Student: The target is a bacterial precorrin-8X/cobalt-precorrin-8 methylmutase: MMEYVKQPKEIEDKSMKIIRPYLEGMDLSEEEIAVYSRTIHASGDVEYAKLVTTSQDAVAAGLNALKNGADIYCDVEMVRTGINKKALAQLGGEVFCQVSAPEIAEAAKAEGITRSIAAMRAYGKRLDGNIVAIGNAPTALYEVLRLCSEENIRPVLIVGIPVGFVGAAESKEALVEQAPVPFVTVRGNKGGSPIAASVINALLYLLVQRTQMLYIEPNK

The starting binder is this nanobody: EVQLVESGGGLVQPGGSLRLSCAASGFALFIYYMSWVRQAPGKGLEWIGRIKMSGKTDYNPSLQSLVTISRDNSKNTLYLQMNSLRAEDTATYYCARENVFRGEFDYWGQGTTVTVSS

Folding the sequences together gives this model.
């Protein structure tokens, strides 16, 4: 409902004035603009305006889930550390990353699979109704797609933004074309942990009032 | 560009065996469900079976003892092995990429024709 706080941004948000013209004509909601803008800001690359791809309901699904205390499951620690845990905790959610856990290493070895795949498998049904954030490994994204199709696991949102020249573009195209659940991705080889985290943080900042950033100009 | 190109069709005698291939390009085959479908002259489409992302297979129950679907991910190629062929197996055989979430086939090959005749 009316939980969003819009602050006077004229002086303190010079990046948005620079970025917003690149989003003009894209038929984006204000919430979608916030997500796109944060990816551009995080990357320093205005090309992200045309590379970011969302399913129609992705931003609404993410906002609703986070508002209701959804957890976030990550493929690598860099994504987890990039997410604003204080803002998430105010909404009742928690962020997880288990790729480095000893039991994941053992499972990966026993099954002949990557640690990224093993971590996604180990999350399993905990992904139901929660958010998965992929910032590095194409194999993590492939495994999430397999879990959705073959094990009927339903994250509320996939932030699927692996990076690199081998497998990343293909995994993200599969996400877009298959669209098992709401998603946010970045077409092509670009992406990475800071970008995946920026999508989550954009959603969090739409929901959480930043009291230490608030001020009121005297003559307004 | 997504493309699927079937090959390996031709004339085969009753009781024979044949392996069809489907070369995929423009996408990684293993991250989609892939199906074989056939159409006998003057008849509708008949689903043969599929291979899932995991590599597990599902078959049309009426054909399951006669066919085997496999893939080679390093060659991005799907296969259909058919045994004990009969005249009724004369058909055009298609490979198709499945969107399991929408319940549809989004890309088809051109087909390869198998004729079973003495």
């Amino acid at each position: 409902m009316m939980e969003y706080v819009k602050q006077p941004k004229e002086i303190e948000d010079k990046s948005m004035k620079i970025i917003r013209p690149y989003l003009e004509g894209m038929d984006l909601s204000e919430e979608e603009i916030a997500v796109y803008s944060r990816t551009i800001h995080a990357s320093g690359d205005v090309e992200y305006a045309k590379l970011v791809t969302t399913s129609q309901d992705a931003v609404a699904a993410g906002l609703n889930a986070l508002k209701n205390g959804a957890d976030i499951y990550c493929d690598v620690e860099m994504v987890r550390t990039g997410i604003n845990k204080k803002a998430l905790a105010q909404l009742g959610g928690e962020v997880f990353c288990q790729v480095s856990a000893p039991e994941i290493a053992e499972a990966a070895k026993a099954e002949g699979i990557t640690r990224s795949i093993a971590a996604m498998r180990a999350y399993g049904k905990r992904l139901d109704g929660n958010i998965v954030a992929i910032g590095n490994a194409p194999t993590a994204l492939y495994e999430v797609l397999r879990l959705c199709s073959e094990e009927n696991i339903r994250p509320v949102l996939i932030v699927g933004i692996p990076v690199g020249f081998v497998g990343a573009a293909e995994s993200k195209e599969a996400l877009v074309e298959q669209a098992p659940v709401p998603f946010v991705t970045v077409r092509g080889n670009k992406g990475g942990s800071p970008i995946a985290a920026s999508v989550i943080n954009a959603l969090l900042y739409l929901l959480v009032q930043r009291t230490q950033m608030l001020y009121i100009e005297p003559n307004k | 560009e997504v493309q699927l190109v079937e090959s390996g069709g031709g004339l085969v005698q009753p009781g024979g065996s044949l392996r069809l291939s489907c070369a995929a390009s423009g996408f990684a085959l293993f991250i989609y469900y892939m199906s074989w479908v056939r159409q006998a002259p003057g008849k509708g489409l008949e689903w043969i079976g599929r291979i899932k992302m995991s590599g597990k297979t599902d078959y049309n129950p009426s054909l399951q003892s006669l066919v085997t679907i496999s893939r080679d991910n390093s060659k991005n190629t799907l296969y259909l092995q058919m045994n004990s062929l009969r005249a009724e197996d004369t058909a055009t055989y298609y490979c198709a990429r499945e969107n399991v979430f929408r319940g549809e086939f989004d890309y088809w090959g051109q087909g390869t024709t198998v004729t079973v005749s003495s």

Where do they meet?

Tutor: On a mostly helical patch of the target, spanning Tyr142 to Glu150 and Glu170 to Gln178, with Pro180 in an adjoining loop. The nanobody uses all three binding loops, CDR1, CDR2 and CDR3, and its numbering is sequential. Every structure and outcome here is computed, and none is confirmed by experiment.

Student: With the starting design as the baseline, what does Tyr32Ala in CDR1 do?

Tutor: It is predicted to destabilize the complex greatly. The binder's Tyr32 rests against the target's Ala174 and Gln178 and hydrogen-bonds to Glu177. Alanine has neither the ring nor the hydroxyl, which probably explains why no reliable binding arrangement emerges.

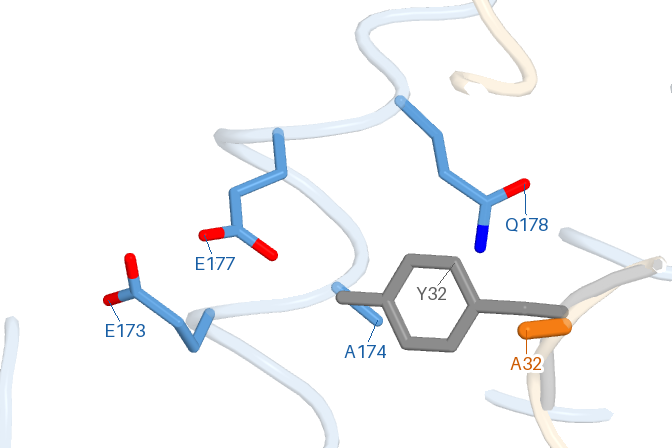
Tyr32Ala is overlaid on the baseline near target Ala174, Glu177 and Gln178, with the old side chain gray, the new one orange and target residues blue. In every panel, a dashed line is a polar contact in that particular model; a bond that most other predictions lack is treated as absent in the text.

Student: What about Asn99Tyr in CDR3?

Tutor: That design is predicted to bind far more weakly. Asn99 hydrogen-bonds to the backbone of target Glu177, and with tyrosine the nanobody's placement becomes uncertain. A bulky ring may not fit where a short amide approaches the main chain.

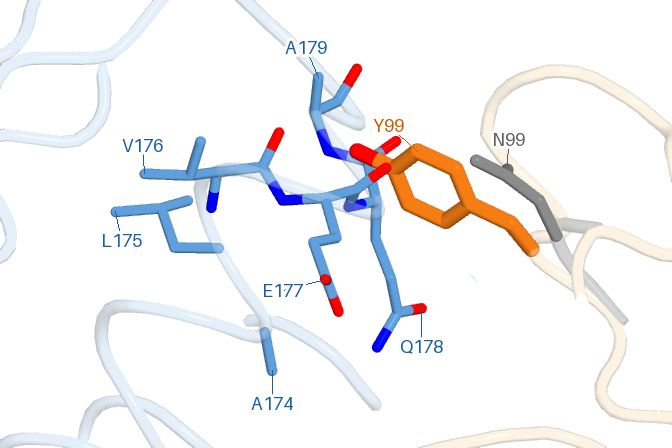
Asn99Tyr is overlaid on the baseline beside target residues Ala174 through Ala179.

Student: And Arg97Trp, in the same loop?

Tutor: It is far inferior by the score. Arg97 forms a salt bridge with target Glu177, whereas the variant has no dependable pose. Tryptophan is large but neutral, so losing the charge pairing is a likely cause.

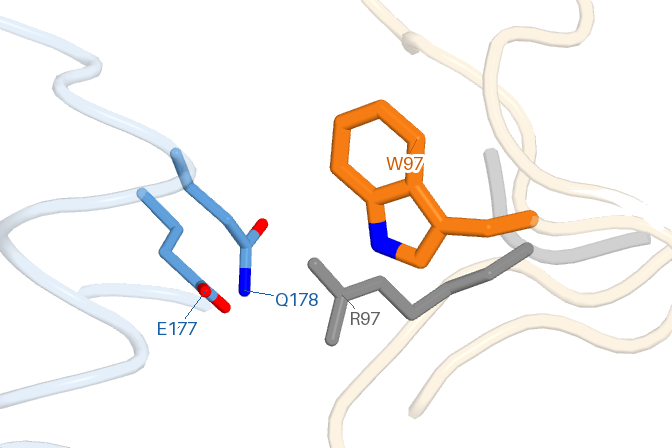
Arg97Trp is superimposed on the baseline near target Glu177 and Gln178.

Student: How does Ala28Leu/Arg102Lys fare?

Tutor: It is predicted to bind more tightly and becomes the baseline. Neither original residue has a consistent target contact. Leu28 in CDR1 now reaches target Glu170, plausibly covering the nonpolar part of its side chain, while Lys102 in CDR3 grazes target Glu177. Since the mutations come together, neither can take the credit alone.

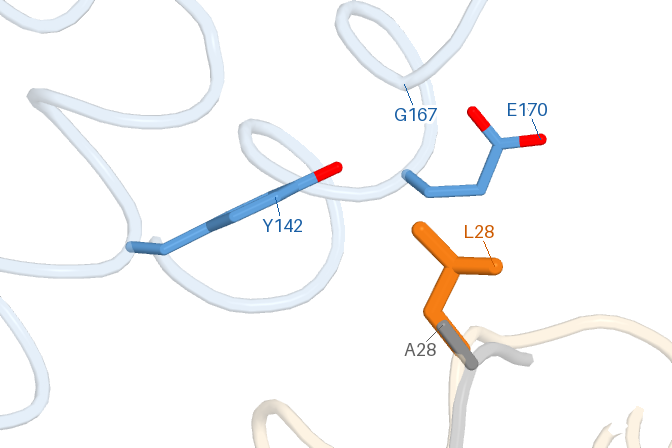
Ala28Leu is shown with target Tyr142, Gly167 and Glu170.

Student: What happens with Phe30Met/Lys56Ser?

Tutor: The pair is predicted to stabilize the complex, and both mutations carry forward. In CDR1, Met30 lies against target Tyr142, as phenylalanine does. In CDR2, Ser56 brushes target Glu150, where lysine has no lasting contact. Flexible methionine may fit the ring better, or a smaller residue may suit position 56, but their effects cannot be separated.

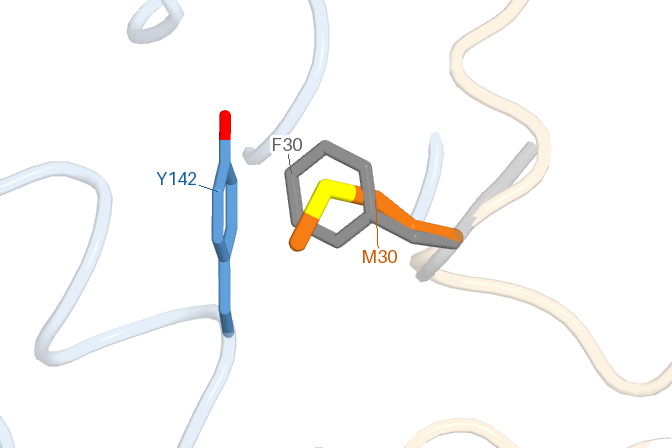
Phe30Met appears beside target Tyr142.

Student: What does Ile31Leu do in CDR1?

Tutor: The design is far inferior by the score. Like isoleucine, leucine touches target Tyr142 and Ala174 and keeps a backbone hydrogen bond to Gln178, so those contacts do not explain the loss. The nanobody does shift, however. Perhaps isoleucine's branch close to the backbone helps set how the loop sits.

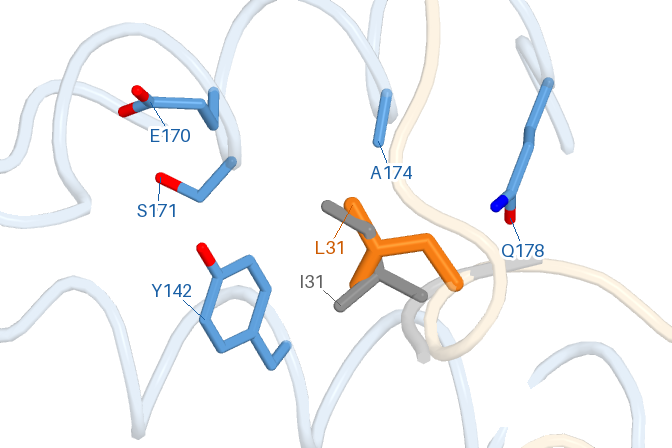
Ile31Leu is shown among target Tyr142, Ala174 and Gln178.

Student: And Leu28Phe/Lys52Phe, across CDR1 and CDR2?

Tutor: It is predicted to bind much more weakly. In the baseline, Leu28 leans on target Glu170 and Lys52 lightly touches target Glu150. With both phenylalanines, the nanobody cannot be placed with confidence. Rigid rings may fit poorly beside these acidic residues, and a potentially useful positive charge disappears too.

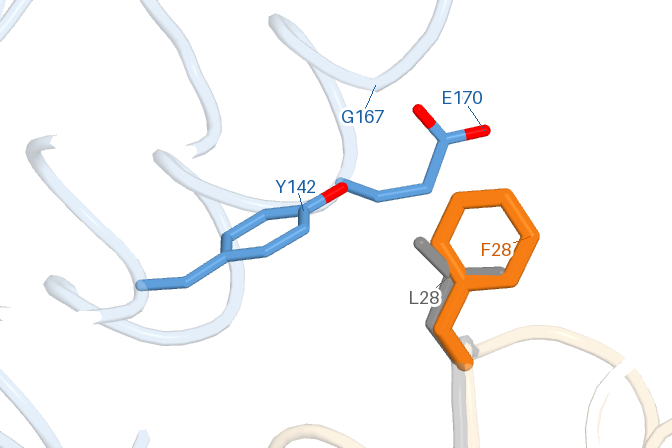
Leu28Phe is overlaid on the baseline near target Tyr142, Gly167 and Glu170.

Student: What comes of Glu104Ile in CDR3?

Tutor: It is superior by the score and joins the baseline. Neither side chain makes a persistent contact with the target, so direct interactions offer no explanation. Removing a negative charge might help against this glutamate-rich site, or isoleucine might influence the loop's shape, but both ideas are conjecture.

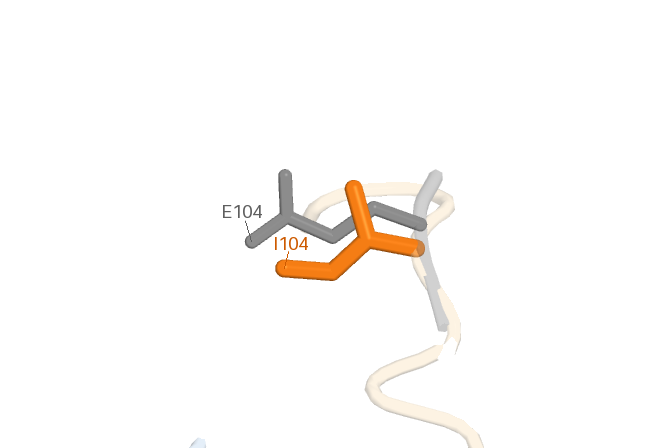
Glu104Ile is shown with no target residue near enough to draw.

Student: How about Lys52Glu/Phe101Tyr?

Tutor: This is predicted to destabilize the complex severely. Baseline Lys52 lies against target Glu150, while Phe101 in CDR3 nestles among target Cys148, Ser149, Gln178 and Pro180. The variant has no convincing pose. Glu52 could repel Glu150, and tyrosine's hydroxyl could crowd the ring's niche; either or both might be responsible.

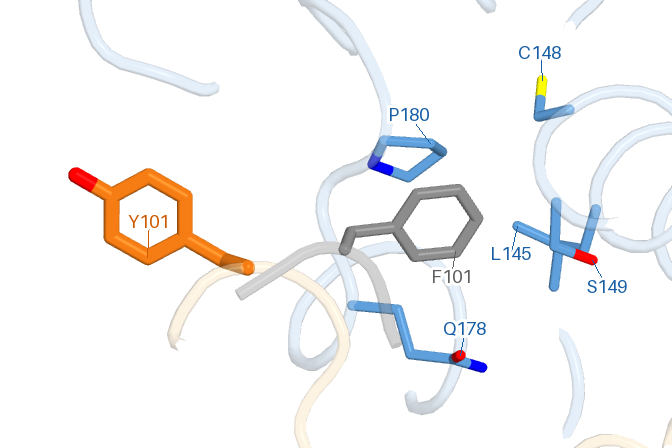
Phe101Tyr is superimposed on the baseline among target Cys148, Ser149, Gln178 and Pro180.

Student: What if two earlier mutations are combined, as Ile31Leu/Asn99Tyr?

Tutor: The combination is predicted to bind far more weakly, as each mutation is alone. In the baseline, Ile31 meets target Tyr142 and Ala174, while Asn99 bonds to the backbone of target Glu177 and touches Gln178. The variant's position is unresolved, and nothing suggests that either mutation compensates for the other.

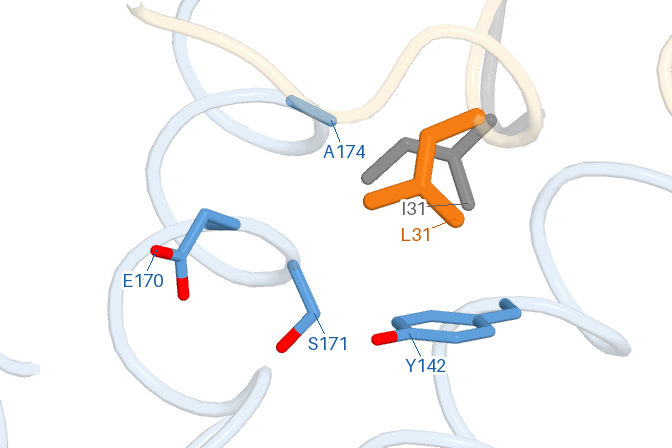
Ile31Leu is overlaid on the baseline beside target Tyr142, Glu170, Ser171 and Ala174.

Student: And Arg97His/Phe101Leu, both in CDR3?

Tutor: By the score, it is greatly inferior, with no trustworthy arrangement of the complex. Histidine is shorter than arginine and mostly neutral, so it is unlikely to preserve the salt bridge to target Glu177. Leucine stays hydrophobic but may not span target Cys148, Ser149, Gln178 and Pro180 as the flat ring does. Their separate costs are unknown.

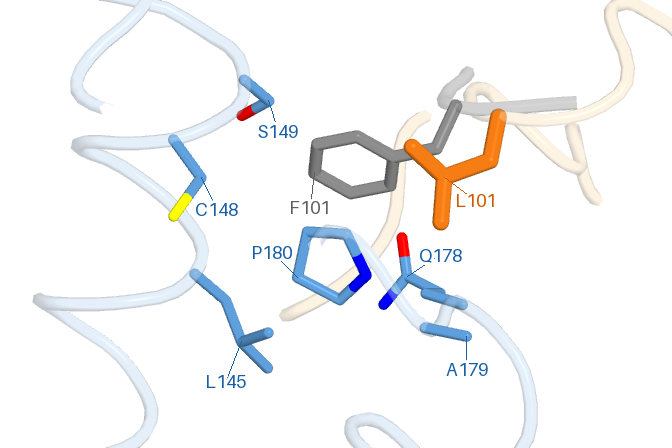
Phe101Leu is superimposed on the baseline near target Cys148, Ser149, Gln178 and Pro180.

Student: What is the effect of Tyr33His in CDR1?

Tutor: The design is predicted to bind more weakly. Tyr33 rests on target Ser149 and Glu150, which the smaller histidine only skims. Elsewhere, binder Phe101 gains contact with target Arg154, but binder Met30 loses target Tyr142. This suggests that the larger ring helps keep the wider interface seated.

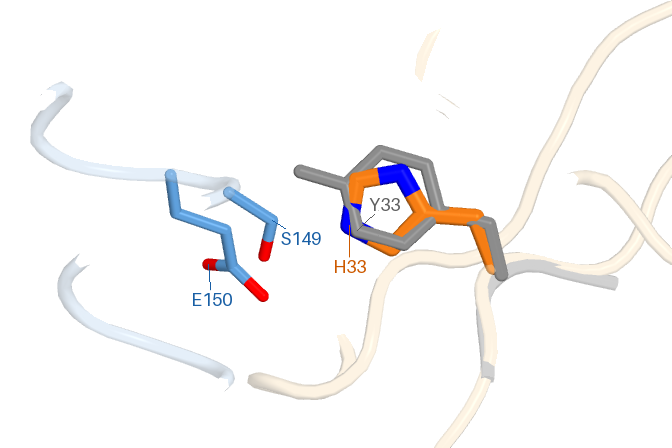
Tyr33His appears next to target Ser149 and Glu150.

Student: How does Ile31Phe/Val100Pro compare with the baseline?

Tutor: It is predicted to destabilize the complex greatly. Ile31 fits against target Tyr142 and Ala174, and Val100 in CDR3 just reaches target Ser149; after the mutations, no clear binding mode remains. Phenylalanine may be too bulky at a position sensitive even to leucine, while proline could distort CDR3 by restricting its backbone.

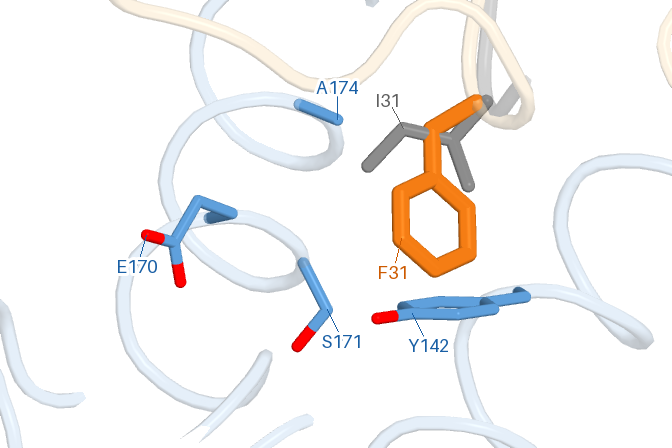
Ile31Phe is overlaid on the baseline among target Tyr142, Glu170, Ser171 and Ala174.

Student: What about Ser56Ile/Phe101Tyr?

Tutor: It is far inferior by the score, and its pose is uncertain. Baseline Ser56 only grazes target Glu150, whereas Phe101 sits against target Cys148, Ser149, Gln178 and Pro180. Both designs containing Tyr101 fare badly, which casts suspicion on the added hydroxyl, although neither isolates it.

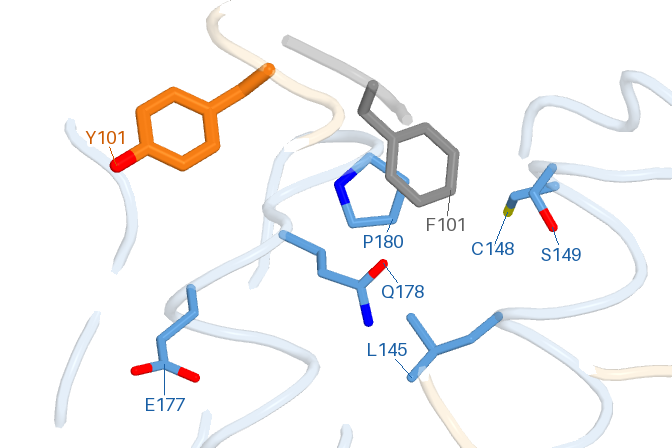
Phe101Tyr is overlaid on the baseline beside target Cys148, Ser149, Glu177, Gln178 and Pro180.

Student: And Phe101Val by itself?

Tutor: That design is predicted to bind much more weakly. Valine keeps target Pro180 but loses Cys148, Ser149 and Gln178. New contacts from binder Leu28 to target Tyr142 and from binder Met53 to target Ser149 do not make up for it. Hydrophobicity alone seems insufficient here without phenylalanine's reach and shape.

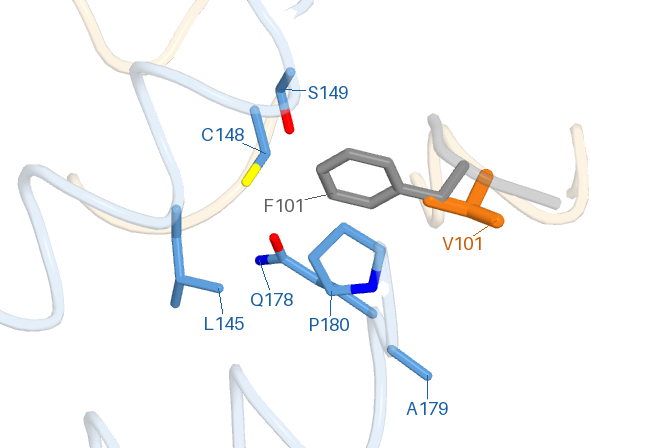
Phe101Val is shown with target Cys148, Ser149, Gln178 and Pro180.

Student: Which design is best overall?

Tutor: The one carrying Ala28Leu/Phe30Met/Lys56Ser/Arg102Lys/Glu104Ile. It is predicted to bind far more tightly than the start, with a confidently modelled interface.

Its sequence is: EVQLVESGGGLVQPGGSLRLSCAASGFLLMIYYMSWVRQAPGKGLEWIGRIKMSGSTDYNPSLQSLVTISRDNSKNTLYLQMNSLRAEDTATYYCARENVFKGIFDYWGQGTTVTVSS

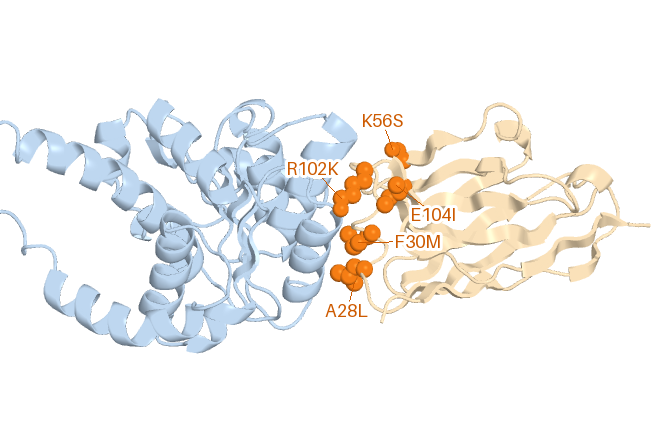
The whole final complex shows the target in pale blue and the binder in pale orange, with side chains that differ from the start as orange spheres.

Student: So what does this target want from a binder?

Tutor: The predictions favor closely fitting nonpolar side chains alongside polar partners for the target's glutamates. On the binder, that means branched Ile31 against target Tyr142 and Ala174, and the plain aromatic ring of Phe101 among target Cys148, Ser149, Gln178 and Pro180. Target Glu177 is best met by the binder's positive Arg97, the hydroxyl of Tyr32 and compact Asn99. Around target Glu150, the binder keeps the ring of Tyr33, positive Lys52 and hydrogen bonds from Met53 and Ser54. Met53 also covers target Leu145 and Arg146, though neither it nor Ser54 is varied here.

The predicted gains come from outside that core: Leu28 together with Lys102, Met30 together with Ser56, and uncharged Ile104. The predictions argue against shrinking the binder's rings at 32, 33 or 101, reshaping Ile31, putting a bulky ring at 99 or giving up the charge at 97. Less certainly, because the evidence comes from paired mutations, they also discourage replacing Lys52 or adding a hydroxyl to Phe101.